The target was large ribosomal subunit protein bL21 from Amygdalobacter, a component of the bacterial ribosome.

Target sequence: MYAIIATGGKQYRVAVGEDVFVEKLELEAGQSVELAVLAISDENGLHLQDQLQNSKVVASVVKQGKNKKIYVMRYTPKKRSKRKQGHRQPYTRLHIESITL

The binder was a nanobody (VHH) of 120 residues, starting from: QVKLQQSGGGLVQPGGSLRLSCAASESLDSFEIVGWYRQAPGNQRELVATILRGGMIHYADSVKGRFTISRDNAKNTVYLQMNNLEPGDTAVYYCNLAKVPGLSTIKQYWGQGTQVTVSS

The predicted pose of the binder on its target:
Amino acid sequence: MYAIIATGGKQYRVAVGEDVFVEKLELEAGQSVELAVLAISDENGLHLQDQLQNSKVVASVVKQGKNKKIYVMRYTPKKRSKRKQGHRQPYTRLHIESITL
Amino acid sequence: QVKLQQSGGGLVQPGGSLRLSCAASESLDSFEIVGWYRQAPGNQRELVATILRGGMIHYADSVKGRFTISRDNAKNTVYLQMNNLEPGDTAVYYCNLAKVPGLSTIKQYWGQGTQVTVSS
């Protein structure tokens, strides 16, 4: 199960228990926040728009920082990937607490 | 205020093709979702196709392989190319664009609707 959320002009694929690094939000560490949900994918397929009317994605603020981190769980073992320019941008690290359809 | 202007519908024979257009009054880059819905008489409105700004595309099972959604950012226009049309595709087609103006708010904009009629 995953959701597509939108914040700060960017979209993110998230799952419960993941941390995501988003464009800075004016929130305090430990604060909870509901995120705009564009899609949820589960066992029954992809859910959009009218199917999301009662849906929620809740995250908590882990910290505020200046550089993004990218976590790769099991996939590409490529070692020489280049990061995008602009790595000094402010960010908010969020922990995805729940995805409710 | 966002305005959407649709065009391109009409009457067509089975097996024919049409291309629907939806021109937005502002940059398509300001929208998180662009898409097409349709509503046949007596039915609920149903999703036909969407593009998320990140590039993900989704089609309803009933139109996969026959319809193609696309966009032209230079013209601020979303398209629906409809091939191999069937009588069951007869409906009013609506473009739908959505923004996220706040943290958790989604705001939707709808076109005026374009009639597509497929008959032998």
């Amino acid at each position: 199960m995953y959701a597509i959320i939108a914040t700060g002009g960017k979209q993110y694929r998230v799952a419960v228990g993941e941390d995501v690094f988003v464009e800075k939000l004016e929130l305090e560490a430990g604060q909870s926040v509901e995120l705009a949900v564009l899609a949820i994918s589960d066992e029954n397929g992809l859910h959009l728009q009218d199917q999301l009317q009662n849906s929620k994605v809740v995250a908590s603020v882990v910290k505020q920082g200046k550089n993004k981190k990218i976590y790769v769980m099991r996939y590409t073992p490529k070692k020489r990937s280049k990061r995008k320019q602009g790595h000094r941008q402010p960010y908010t690290r969020l922990h995805i607490e729940s995805i409710t359809l | 205020q966002v305005k959407l202007q649709q065009s391109g519908g009409g009457l067509v024979q089975p097996g024919g093709s049409l291309r629907l257009s939806c021109a937005a009054s502002e940059s398509l880059d300001s929208f998180e979702i662009v898409g097409w819905y349709r509503q046949a008489p007596g039915n609920q409105r149903e999703l036909v196709a969407t593009i998320l700004r990140g590039g993900m595309i989704h089609y309803a099972d009933s139109v996969k392989g026959r319809f193609t959604i696309s966009r032209d950012n230079a013209k601020n226009t979303v398209y629906l190319q409809m091939n191999n049309l069937e009588p069951g595709d007869t409906a009013v087609y609506y473009c739908n664009l959505a923004k996220v103006p706040g943290l958790s708010t989604i705001k939707q904009y709808w076109g005026q609707g374009t009639q597509v009629t497929v008959s032998s």

The site on the target comprised strand and loop residues from Ile4 to Gln11 and from Leu25 to Ala39, together with Leu46, Leu48, Gln49 and the helical Asp50. Numbering is sequential along each chain and follows no antibody scheme. All structures and binding outcomes here were predicted, and none was measured. Each trial made one edit to the incumbent, the best binder up to that point.

## Trial 1: Leu103Glu

Leu103Glu, in CDR3, reduced predicted binding, and the starting design stayed the incumbent. Neither version could be placed reliably on the target, so there were no contacts to explain the difference.

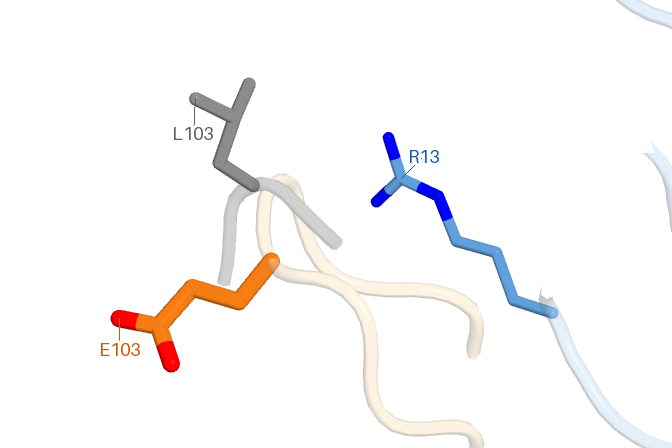
Leu103Glu near target Arg13, with the old binder laid onto the new pose, the old side chain in gray, the new one in orange and the target in blue. Throughout, dashed lines are the polar contacts of just the one model drawn; only those that persist from model to model count as bonds in the text.

## Trial 2: Leu52Phe

Leu52Phe, in CDR2, greatly improved predicted binding and was carried forward. The nanobody now took up a defined pose, with Phe52 against target Ile4, Ala39 and Leu48. Leucine is also hydrophobic, so the size and flat face of the ring probably mattered in covering this nonpolar patch.

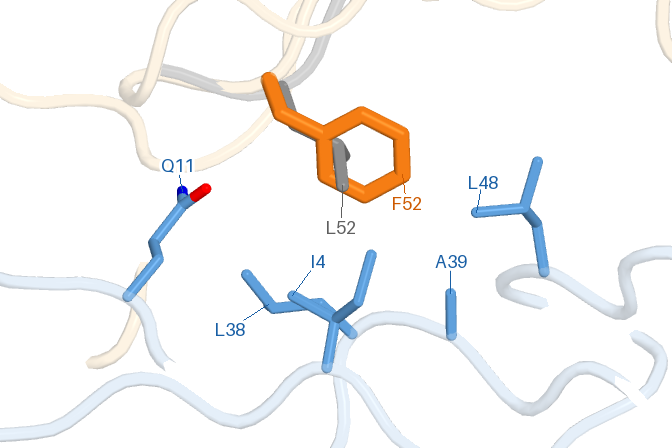
Leu52Phe with target Ile4, Gln11, Leu38, Ala39 and Leu48.

## Trial 3: Arg53Ile

Arg53Ile, in CDR2, was expected to hurt badly and was dropped. Arg53 had only grazed target Gly9 and Gln11, yet with isoleucine the binder had no dependable pose. Such light contacts did not account for so large a loss.

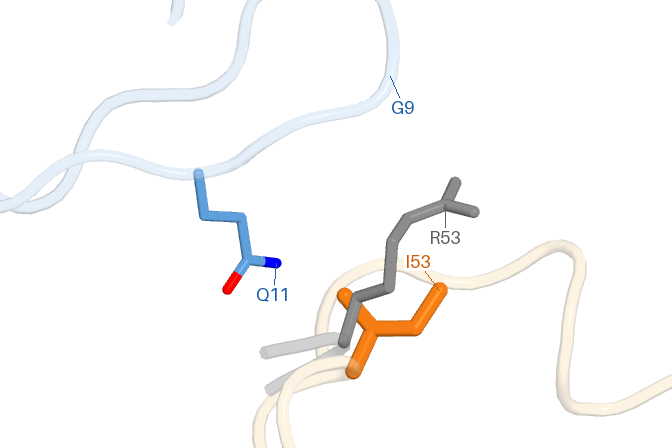
Arg53Ile beside target Gly9 and Gln11.

## Trial 4: Phe52Gln

With Phe52Gln, predicted binding fell sharply, so phenylalanine stayed. The ring had rested on target Ile4, Ala39 and Leu48, whereas the variant could not be placed with confidence. A polar amide was probably a poor partner for these hydrocarbon side chains.

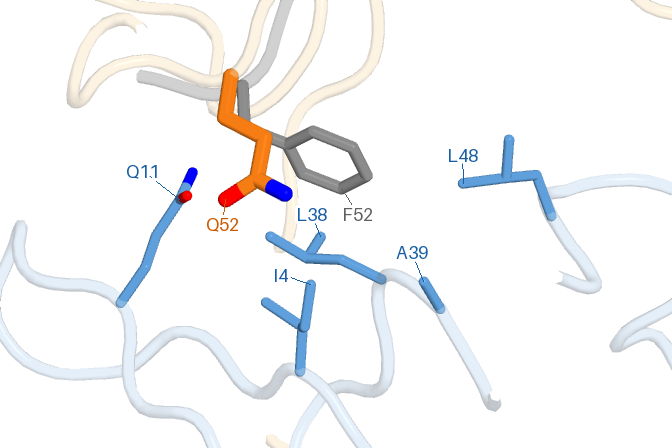
Phe52Gln, laid onto the earlier design's pose, with target Ile4, Ala39 and Leu48.

## Trial 5: Ile33Phe

The CDR1 edit Ile33Phe reduced predicted binding and was not kept. Ile33 had brushed target Leu38, Leu48 and Gln49, and phenylalanine pressed more fully on Leu38 and Gln49. Binder His58 also reached target Leu48, but binder Phe52 lost target Ile4. The added bulk may have shifted Phe52 from a better position.

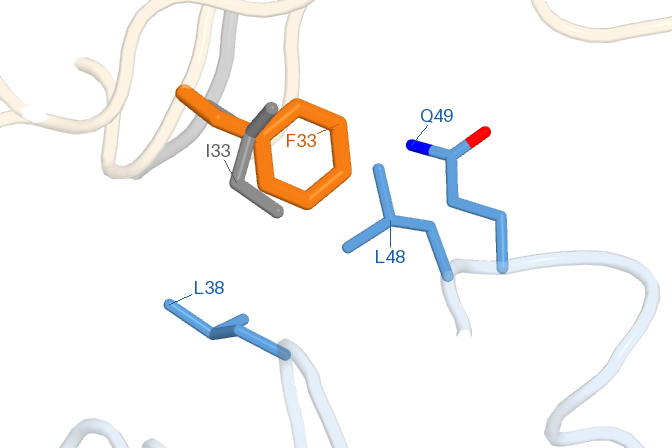
Ile33Phe with target Leu38, Leu48 and Gln49.

## Trial 6: Phe52Ser

Phe52Ser greatly reduced predicted binding, and the incumbent stood. The packing against target Ile4, Ala39 and Leu48 gave way to an uncertain pose. Serine is small and polar, and its result, alongside those for leucine and glutamine, suggested that this patch favored a large aromatic side chain.

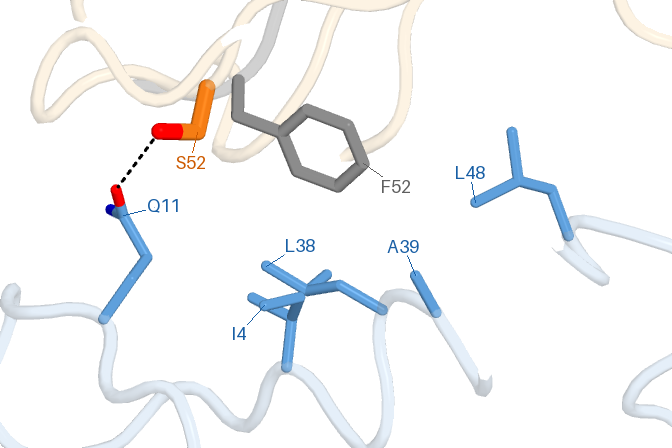
Phe52Ser with target Ile4, Gln11, Leu38, Ala39 and Leu48.

## Trial 7: Leu103Arg

Leu103Arg was expected to hurt severely and was discarded. In the incumbent, Leu103 lay against target Leu25 and Val33 and made a backbone-to-backbone hydrogen bond with target Ala36. Arginine left no reliable pose. Both charges had now fared worse than leucine, consistent with a hydrophobic contact that tolerated charge poorly.

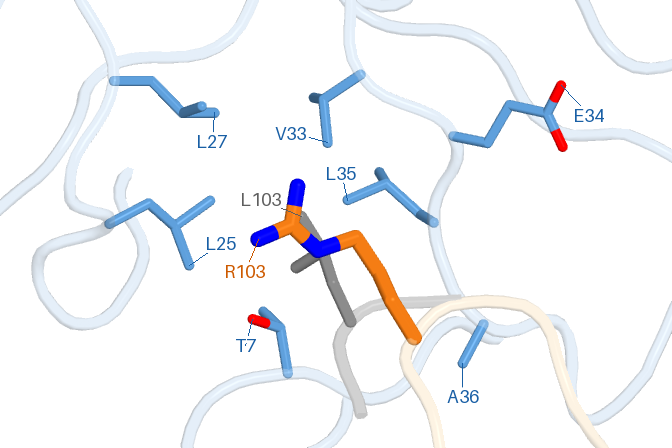
Leu103Arg among target Leu25, Leu27, Val33, Leu35 and Ala36.

## Trial 8: His58Ile

His58Ile, in CDR2, lowered predicted binding, so histidine was retained. Either side chain contacted target Leu46. Binder Phe52 gained target Gln11 but lost Leu48, while binder Ile106 gained target Val37. Trading a nonpolar partner of the ring for a polar one may have outweighed that gain.

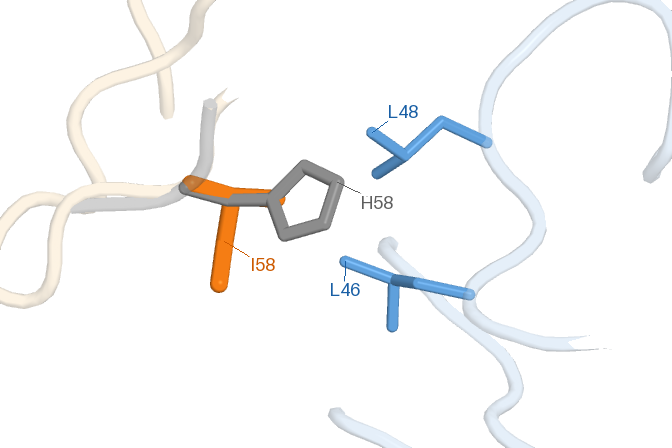
His58Ile beside target Leu46 and Leu48.

## Trial 9: Glu32Ser

After Glu32Ser, in CDR1, predicted binding was much reduced, and the edit was dropped. Glu32 had packed against target Ala6 and Leu38 and hydrogen-bonded to target Gln11 through both backbone and side chain. The variant had no settled pose, probably because serine was too short to supply the same packing and polar reach.

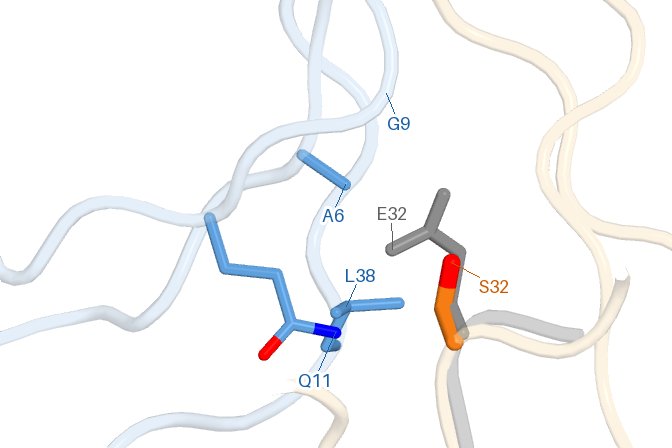
Glu32Ser with target Ala6, Gly9, Gln11 and Leu38.

## Trial 10: Met56Ile

Met56Ile, in CDR2, was expected to hurt and was not adopted. Methionine had touched target Ile4, whereas isoleucine made no consistent contact, although binder Ile106 picked up target Val37. The shorter, branched side chain apparently lacked the reach of methionine.

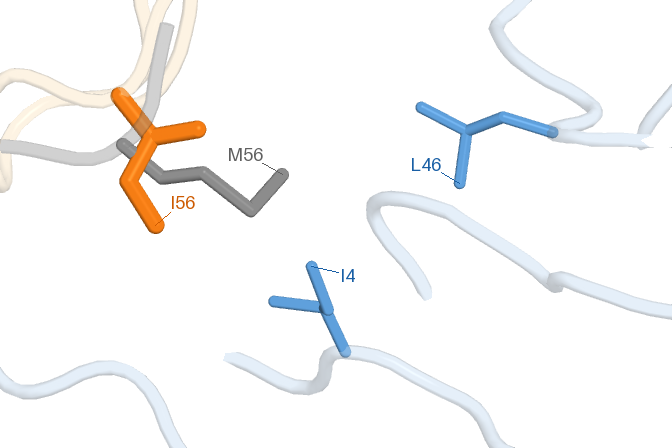
Met56Ile near target Ile4 and Leu46.

## Trial 11: Thr50Val

Thr50Val, in CDR2, improved predicted binding and joined Leu52Phe in the incumbent. Threonine had only skimmed target Leu48, while valine packed against it, and the binder's framework Trp110 gained contact with target Gln49. Replacing a hydroxyl with a methyl preserves the branched shape and probably gave the target leucine a better nonpolar partner.

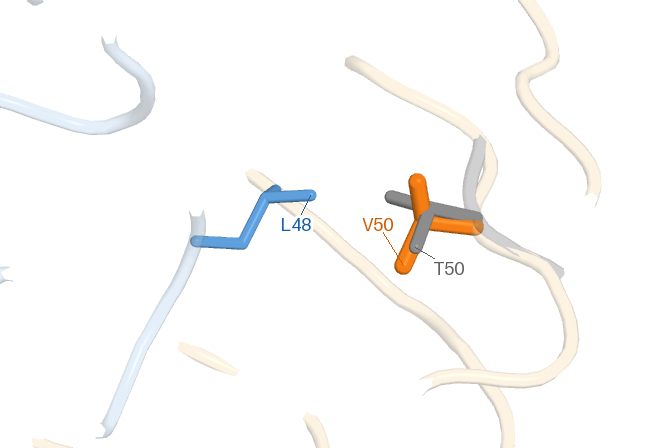
Thr50Val beside target Leu48.

## Trial 12: Val100Glu

The CDR3 edit Val100Glu reduced predicted binding steeply and was rejected. Both residues contacted target Ala36, but binder Leu103 lost its packing with target Leu25 and Val33 and its backbone bond to Ala36. A longer, charged side chain on this nonpolar surface may have dislodged the neighboring part of the loop.

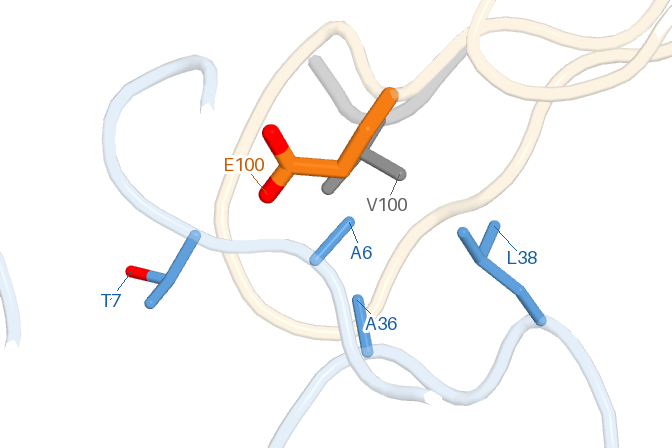
Val100Glu with target Ala6, Thr7, Ala36 and Leu38.

## Trial 13: Gln108Asp

Gln108Asp, in CDR3, was expected to help and became part of the incumbent. Glutamine had both hydrogen-bonded to and packed against target Gln49, and aspartate kept only the bond. A short carboxylate may accept that bond more favorably, but the contacts alone did not explain the gain.

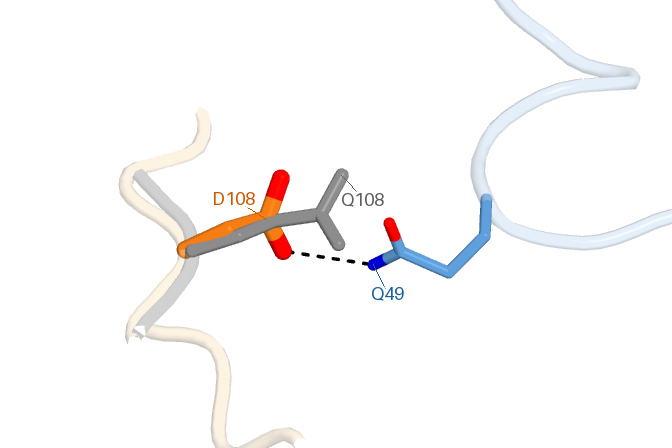
Gln108Asp beside target Gln49.

## Trial 14: Asp29Phe

With Asp29Phe, in CDR1, predicted binding was reduced, so aspartate stayed. Neither residue made lasting contact with the target, but binder Phe52 lost target Leu48. The effect was presumably indirect, perhaps through the shape of the loop.

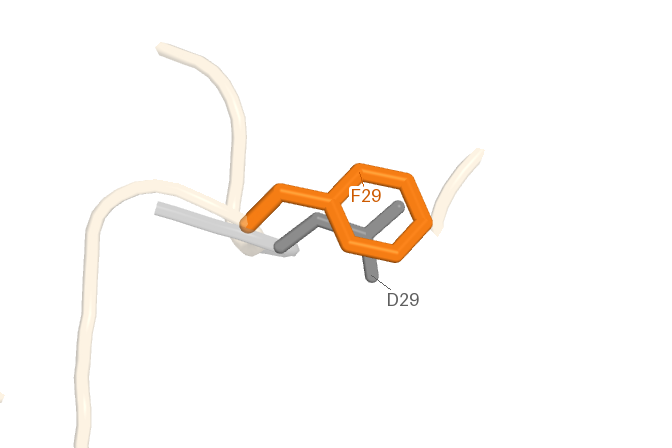
Asp29Phe, with no target residue close enough to be drawn.

## Trial 15: Ile106Lys

Ile106Lys, in CDR3, was expected to hurt greatly and was set aside. Isoleucine had covered target Ala36 and Val37, whereas lysine lay against target Gln49. Binder Arg53 gained a hydrogen bond to the backbone of target Gly9, which apparently could not make up for the lost hydrophobic packing.

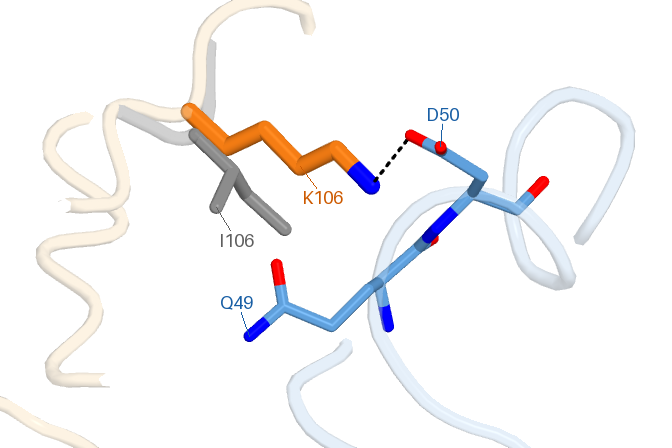
Ile106Lys near target Gln49 and Asp50, with the old binder laid onto the new pose.

## Trial 16: Glu32Asp

Glu32Asp sharply reduced predicted binding and was not kept. Aspartate retained the backbone bond to target Gln11 and the contact with target Leu38, but lost the side-chain bond and the contact with target Ala6. Binder Ile33 also came away from target Leu38, and binder Ser104 from target Glu34, though binder Arg53 gained a backbone bond to Gln11. With the charge unchanged, length seemed to be what mattered, as it had with serine.

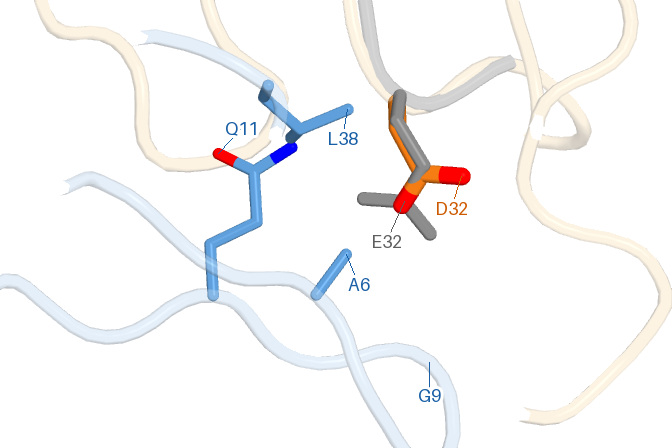
Glu32Asp with target Ala6, Gly9, Gln11 and Leu38.

## Trial 17: Gly54Asp

Gly54Asp, in CDR2, left predicted binding about unchanged, and the incumbent was retained. Glycine had made no steady contact, and aspartate only just reached target Gln11. Binder Phe52 lost target Leu48 here too, so that loss alone was unlikely to explain the outcomes of His58Ile and Asp29Phe.

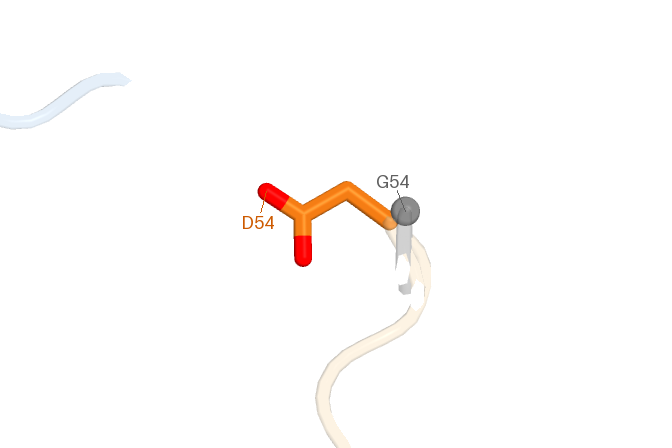
Gly54Asp, with no target residue near enough to be shown.

## The resulting design

The best design overall was Thr50Val+Leu52Phe+Gln108Asp. Its predicted binding was greatly improved over the start, and its interface was modelled with moderate confidence.

Final sequence: QVKLQQSGGGLVQPGGSLRLSCAASESLDSFEIVGWYRQAPGNQRELVAVIFRGGMIHYADSVKGRFTISRDNAKNTVYLQMNNLEPGDTAVYYCNLAKVPGLSTIKDYWGQGTQVTVSS

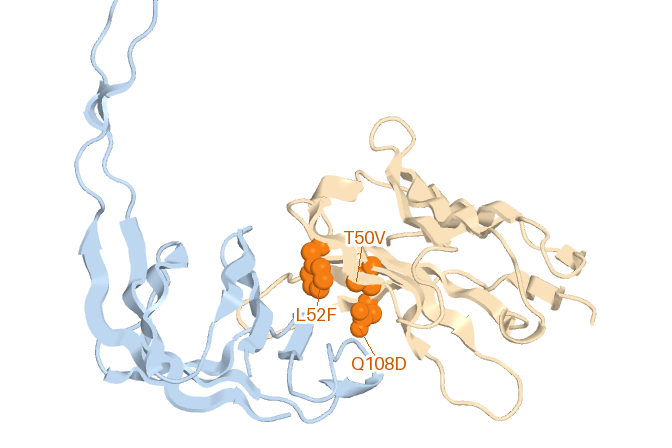
The whole final complex, with the target in pale blue, the binder in pale orange and the side chains of Thr50Val+Leu52Phe+Gln108Asp as orange spheres.

## What this target wants from a binder

The predictions favored nonpolar cover of two target patches. On the patch formed by Ile4, Ala39, Leu46 and Leu48, they favored an aromatic ring at binder position 52, supported by valine at 50, a long methionine at 56 and histidine at 58. On the patch formed by target Leu25, Val33, Ala36 and Val37, they favored the aliphatic CDR3 residues Val100, Leu103 and Ile106, with Leu103 also bonded to the target backbone.

The preferred polar side chains were of particular lengths: glutamate at binder position 32 for target Gln11, and aspartate at 108 for target Gln49. Binder Tyr37, Asn96 and Trp110 also met Gln49, and binder Arg45 formed a salt bridge with target Asp50, but none of these four was tested by an edit.

The predictions disfavored charge at binder positions 100, 103 and 106, smaller or polar residues at 52, and shorter ones at 32. Added hydrophobicity was no general remedy, since phenylalanine at 29 or 33 and isoleucine at 53 or 58 were all expected to hurt. It was favored where the new side chain met a nonpolar part of the target without displacing other contacts.